# Shaping a minibinder against a putative integron gene cassette protein

The surface this binder covers is largely helical, with small nonpolar side chains and exposed aromatic rings set among arginines and glutamates. It belongs to a putative integron gene cassette protein from an uncultured bacterium. The binder is a 63-residue design with two helices. All structures and binding effects here are model predictions, and experiments might show otherwise.

Target sequence: MISNVRRLTQAMASDSQIASVQRLQALFLKLHAIVSSEGGKNLVRNVSHILAILGEAEEDPALSAERVAEARGFYRSMSVVKGEFAEFHIWREDFNERLELNQPLEAIRESIWKEFESHV

Starting binder: MSLAEAGFSEEAVDRFLEQMRQARQEYKEELRRNPNSDGEEKEEISRRHFARLKELMDQFLSA

This is the structural model for those sequences.
């Protein structure tokens, strides 16, 4: 009896954790749109994989912290090894167009970093 | 493949990604501080920025 209650209590995600998963999903959906338009197949595949991990986090709140940590690890790997996302930017010959198109990308990058930082 | 399986320590990756983030913030701030710069000056600021990002990546991968 008491053991089962403690397990259920320990397994339940907080409302704050659930909201964080939803914010991450929204950010990665926006990123998916950008890399689908401006990136290559590797970046699209990597972002789609992160969305799948976050979907599992949403569907199983008991595992949401573990799934968010997994998404963070994959995002870090995609930034360095798998897709070189750390160097990714939108190229245009016109500087003002280039700047304007990259502003949403950089805002998303900063927001993802801040969200993952709150989970570490 | 995980970062550990690729041979990267968590500390080294953290430092690298923070350096990249800081470089991006400095670029954004430099553009904001120089709103009257002409197109040639803006292109030079941009060129320096992307050269810096490439330098950070090259240093990290060679470590």

Each variant mutates the baseline, the best binder so far, and is compared with it.

## Variant 1

Arg24→His + Met57→Arg + Phe60→Leu is predicted to weaken binding. No reliable pose emerges. In the baseline, Arg24 hydrogen-bonds to the backbone of target Ala86 and forms a salt bridge with target Glu106, while Met57 and Phe60 rest against target Glu87 and Val80. The shorter histidine may miss arginine's partners, but the three effects cannot be separated.

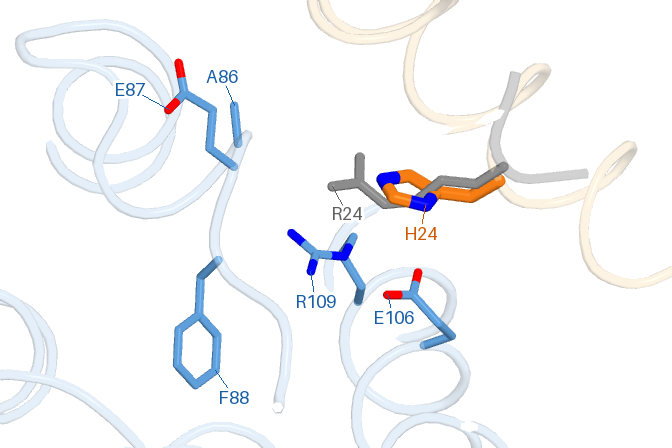
Arg24→His near target Ala86, Glu106 and Arg109, with the old side chain gray, the new one orange and target residues blue. Only one of the repeated predictions is pictured each time, with dashes for its possible hydrogen bonds; the description keeps to bonds found in a majority of the models.

## Variant 2

With Arg21→Val + Glu43→Gln + Leu53→Lys, the design is predicted to bind much more weakly. Its placement becomes uncertain. Two mutations remove charges that formed salt bridges, from Arg21 to target Glu110 and from Glu43 to target Arg98. Leu53 only grazed target Glu87. Any of the three could contribute.

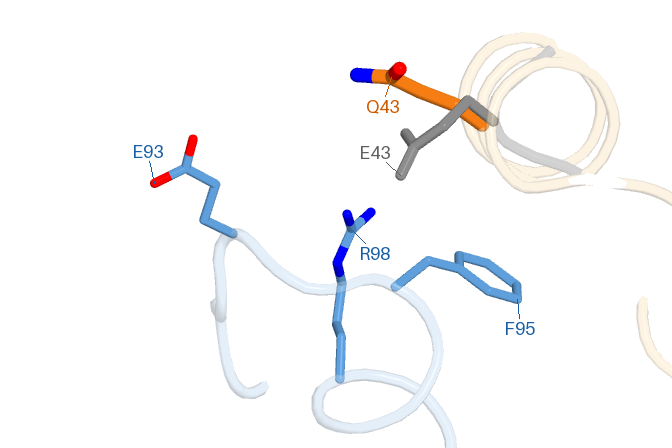
Glu43→Gln, overlaid on the baseline pose, near target Glu93, Phe95 and Arg98.

## Variant 3

Gly7→Ala + Arg15→Lys + Lys42→Ala is predicted to weaken binding greatly. The model cannot place this variant with confidence. Only Lys42 had a steady contact, lying against target Phe95, and alanine may be too short to replace it.

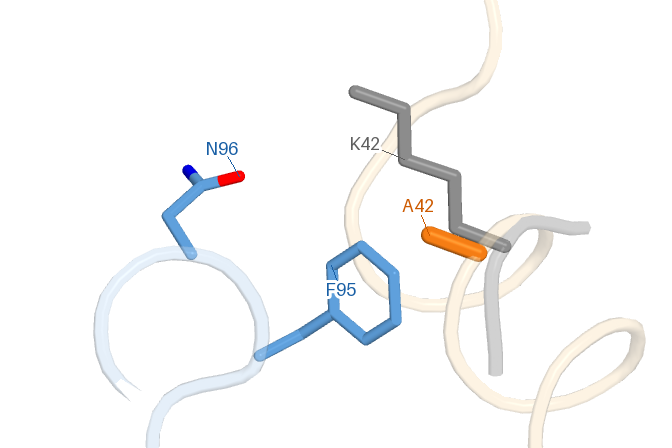
Lys42→Ala, overlaid on the baseline pose, near target Phe95 and Asn96.

## Variant 4

Lys54→Leu, in helix 2, is predicted to weaken binding sharply. The pose is no longer well defined. Lys54 only brushed target Glu87, so the contacts do not explain a loss this large, though a positive charge may be useful near that acid.

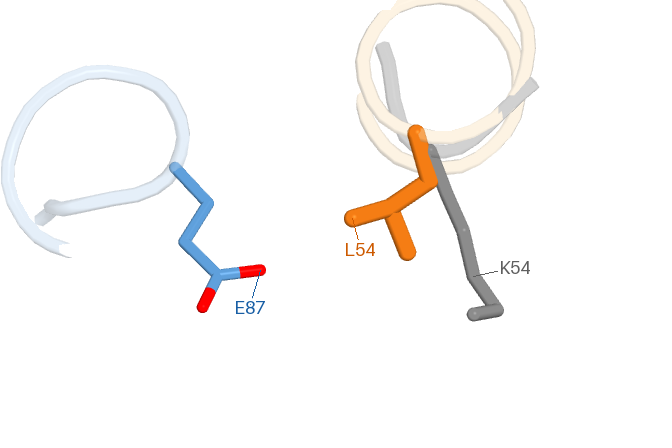
Lys54→Leu beside target Glu87.

## Variant 5

The Leu3→Phe + Phe16→Tyr + Glu43→His variant is predicted to bind far more weakly. It yields no dependable pose. Leu3 lay against target Arg76 and Ser77, Phe16 against target Val80 and Ala86, and Glu43 paired with target Arg98. Added bulk, a hydroxyl at a nonpolar contact and a lost charge are all plausible causes.

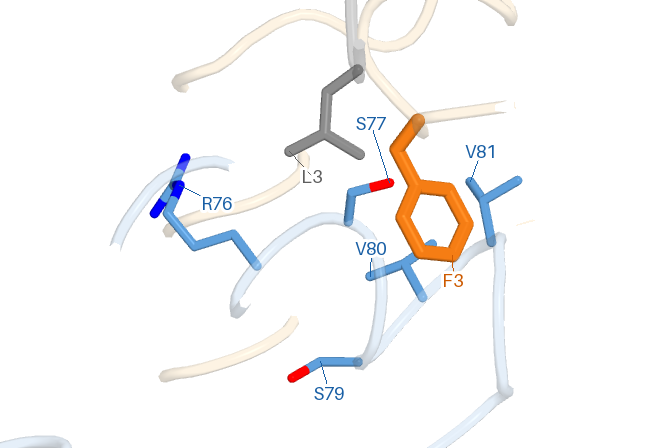
Leu3→Phe, overlaid on the baseline pose, near target Arg76, Ser77, Val80 and Val81.

## Variant 6

Lys42→Glu is predicted to weaken binding substantially. The binder's position is again unresolved. Lysine offers target Phe95 a long hydrocarbon stem and a positive tip, both suited to an aromatic ring. Glutamate, like alanine in variant 3, is shorter and lacks that positive charge, which may explain the loss.

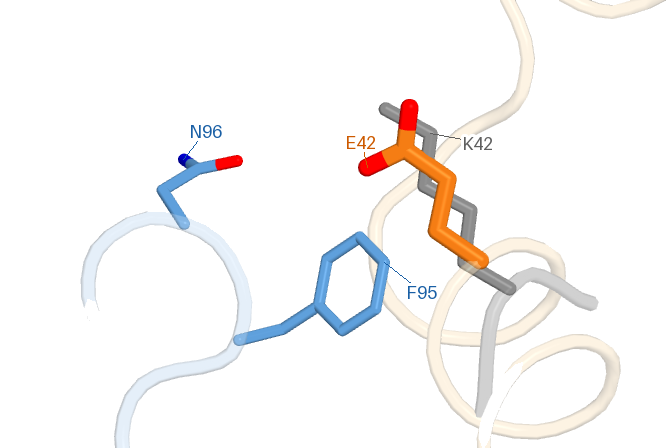
Lys42→Glu near target Phe95 and Asn96.

## Variant 7

Glu10→Gln + Leu53→Gly + Met57→Phe is predicted to bind much more weakly. No convincing complex results. Glutamine cannot keep Glu10's salt bridge to target Arg76, glycine tends to destabilize helices, and a rigid ring replaces the flexible methionine against target Glu87. Their individual effects are unknown.

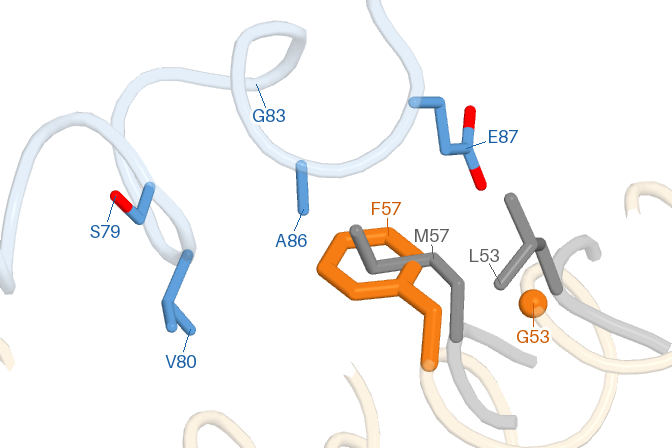
Met57→Phe + Leu53→Gly near target Val80, Gly83 and Glu87.

## Variant 8

Met57→Arg is predicted to strengthen binding greatly. Where methionine lay against target Glu87, arginine hydrogen-bonds to the backbone of target Val80 and packs against target Gly83. Glycine leaves nearby backbone accessible, which probably suits a long hydrogen-bond donor.

Binder Leu3 also gains contact with target Val81, while Phe8, Phe16 and Ser46 each lose an interaction. This variant becomes the baseline. Variant 1 contained the same mutation, so its loss likely came from the accompanying changes or their combination.

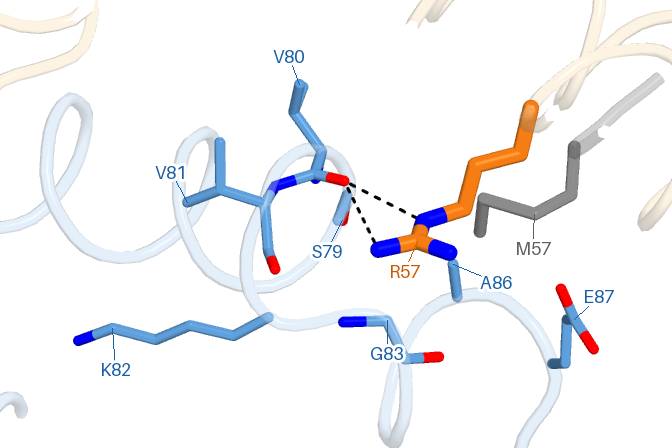
Met57→Arg near target Val80, Gly83 and Glu87.

## Variant 9

Lys28→Met, in helix 1, is predicted to weaken binding markedly. Lysine had no steady contact, whereas methionine touches target Gln103. However, binder Arg24 loses its hydrogen bond to target Ala86, and binder Glu43 its salt bridge to target Arg98. The new contact apparently does not make up for them.

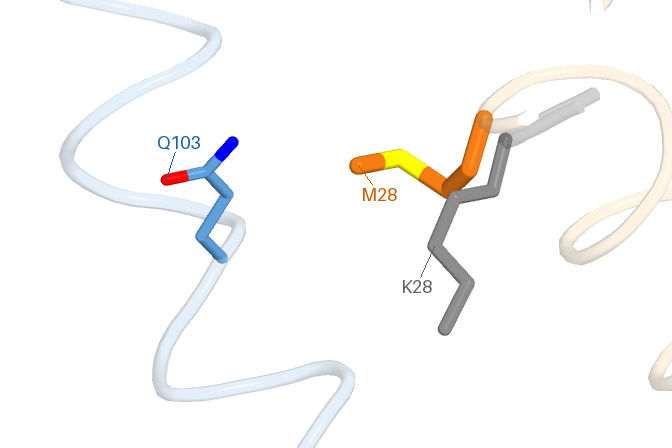
Lys28→Met beside target Gln103.

## Variant 10

Ala4→Asp + Arg21→His + Gln25→Leu is predicted to bind more tightly. His21 keeps arginine's packing against target Trp113 but not its salt bridge to target Glu110. Leu25 gives up glutamine's hydrogen bond to the same glutamate, and neither residue at position 4 makes a steady contact.

Binder Lys28 now pairs with target Glu110, perhaps compensating, and binder Lys54 packs against target Glu87. The gain comes despite binder Asp14 nearing the like charge of target Glu117. No single mutation can be credited, and all three enter the baseline.

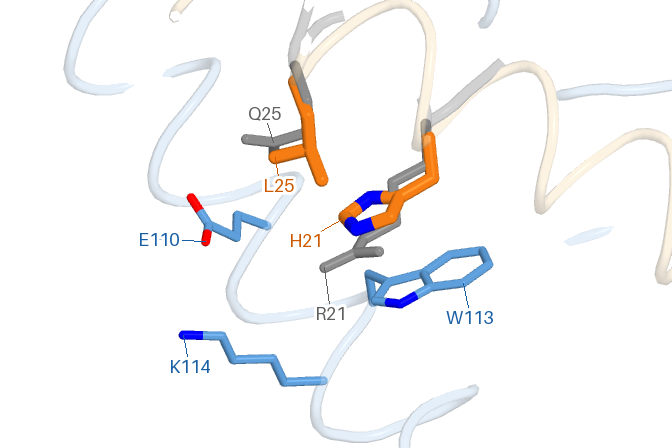
Arg21→His + Gln25→Leu near target Glu110, Trp113 and Lys114.

## Variant 11

Met1→Gln + Leu17→Met + Phe60→Leu is predicted to strengthen binding. Met17 retains leucine's contact with target Arg76 and also reaches target Glu117, plausibly because it is longer and more flexible. Leu60 still covers target Val80, position 1 has no steady contact before or after, and binder Phe16 gains target Ser79. The three are carried forward together, their separate contributions unknown.

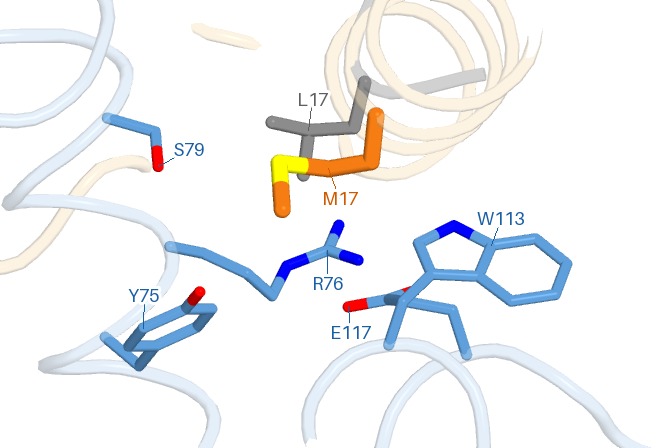
Leu17→Met near target Arg76, Trp113 and Glu117.

## Variant 12

Glu5→Tyr + Ala6→His + Glu18→Arg leaves predicted binding about the same. Two previously unengaged loop positions now meet the target: Tyr5 hydrogen-bonds to Arg76, while His6 hydrogen-bonds to Ser77 and touches Val81. Arg18 packs against target Trp113, which glutamate only skimmed. Binder Leu3, however, loses target Arg76, Val80 and Val81, suggesting an exchange of contacts with no net benefit. The baseline stands.

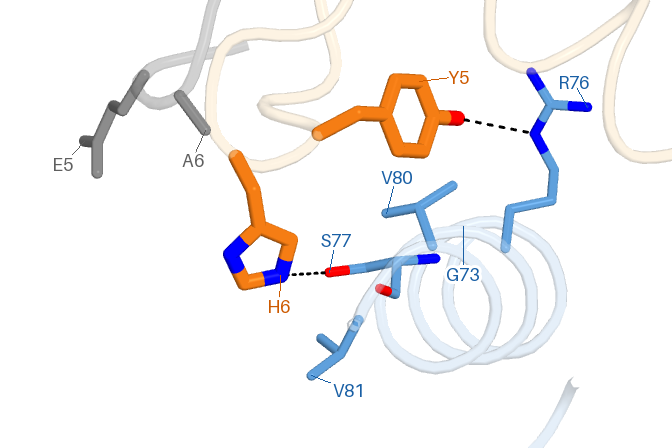
Glu5→Tyr + Ala6→His near target Arg76, Ser77 and Val81, with the old binder overlaid on the new pose.

## Variant 13

Val13→Ser + Met17→Thr + Met20→Trp is predicted to bind far more weakly. Ser13 and Thr17 hydrogen-bond to target Arg76, where their predecessors packed. Trp20 extends methionine's contact with target Ala86 to Tyr75, Ser79, Phe85 and Arg109. Meanwhile, binder Glu10 loses its salt bridges to target Arg72 and Arg76. The small polar groups or the bulky ring may disturb the arrangement around these arginines.

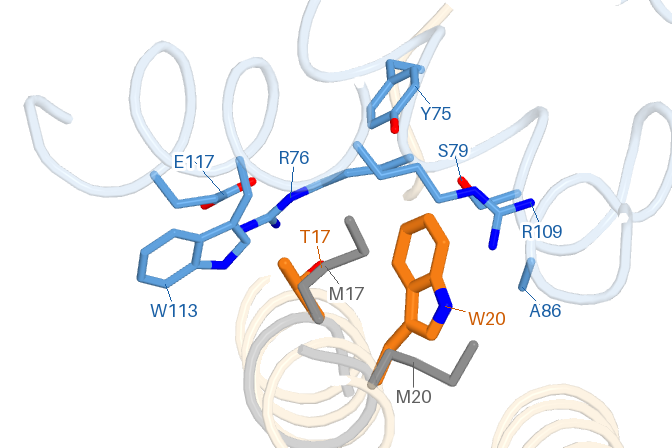
Met17→Thr + Met20→Trp near target Tyr75, Arg76, Ala86 and Arg109.

## Variant 14

Leu3→Val + Phe16→Ile + Arg24→Lys is predicted to weaken binding severely. The model settles on no trustworthy pose. Leu3 and Phe16 both covered target Val80, and their replacements are smaller. Lysine keeps Arg24's charge but lacks the branched tip that can engage target Ala86 and Glu106 together. Any of these changes could matter.

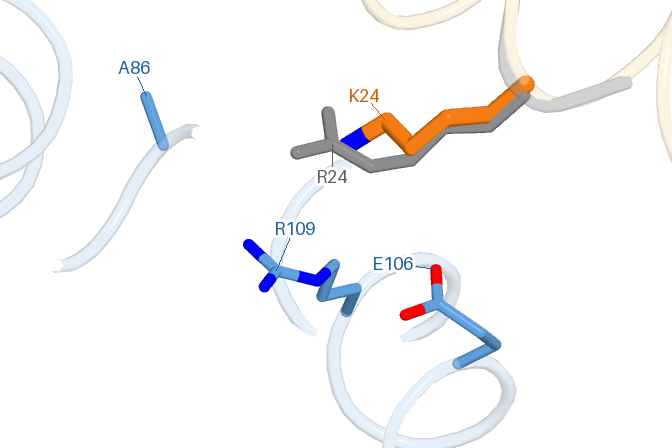
Arg24→Lys, overlaid on the baseline pose, near target Ala86, Glu106 and Arg109.

## Variant 15

Predicted binding is essentially unchanged by Ala6→His alone. Histidine adds a contact with target Val81, and binder Leu31 meets target Phe95. These additions seem to contribute little, and the mutation is not retained.

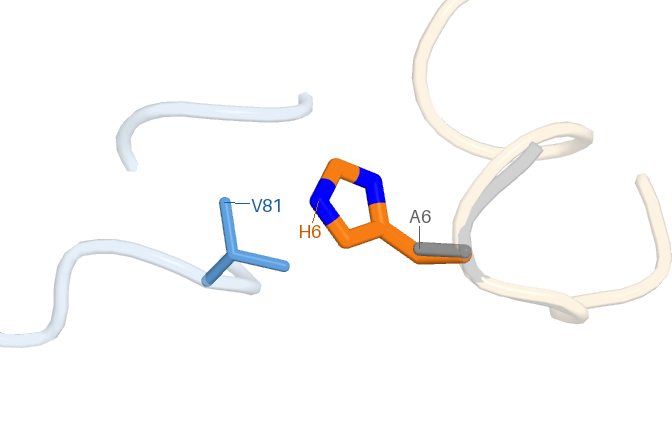
Ala6→His beside target Val81.

## Variant 16

Glu18→Arg alone makes no appreciable difference to predicted binding. Both side chains only graze target Trp113, which may explain why reversing the charge matters so little. Binder Glu10 loses its salt bridge to target Arg72. The baseline is kept.

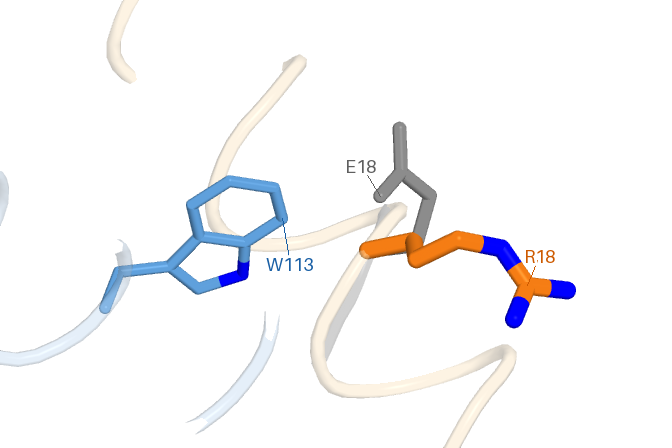
Glu18→Arg beside target Trp113.

## The resulting design

The best design is variant 11, carrying Met1→Gln + Ala4→Asp + Leu17→Met + Arg21→His + Gln25→Leu + Met57→Arg + Phe60→Leu. It is predicted to bind much more tightly than the starting binder, with a confidently modelled interface.

Final binder: QSLDEAGFSEEAVDRFMEQMHQARLEYKEELRRNPNSDGEEKEEISRRHFARLKELRDQLLSA

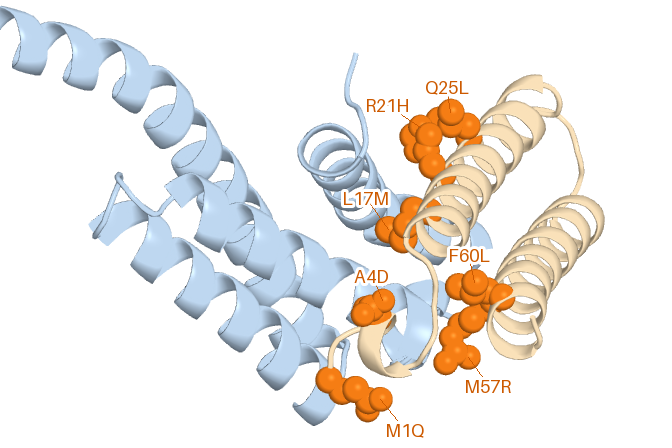
The final complex, with the target pale blue, the binder pale orange and side chains that differ from the start as orange spheres.

## What the target favors

The predictions favor a long hydrogen-bond donor at binder position 57, where arginine reaches the backbone of target Val80 and gives the clearest single gain. Nonpolar Leu3, Phe8, Phe16 and Leu60 surround that valine. Binder Val13 and Met17 pack against target Arg76, Met20 against target Ala86, and His21 against target Trp113.

The modelled interface also pairs opposite charges. Acids at binder positions 10 and 14 meet target Arg72 and Arg76, and an acid at 43 meets target Arg98. Binder Arg24 links target Ala86 and Glu106, though it was only ever mutated alongside other residues.

The predictions argue against replacing binder Lys28, Lys42 and Lys54, which face target Glu110, Phe95 and Glu87: the one lone substitution tried at each causes a large predicted loss. They give no reason to add bulk at binder position 6 or reverse the charge at 18, and they disfavor new contacts that come at the expense of established salt bridges.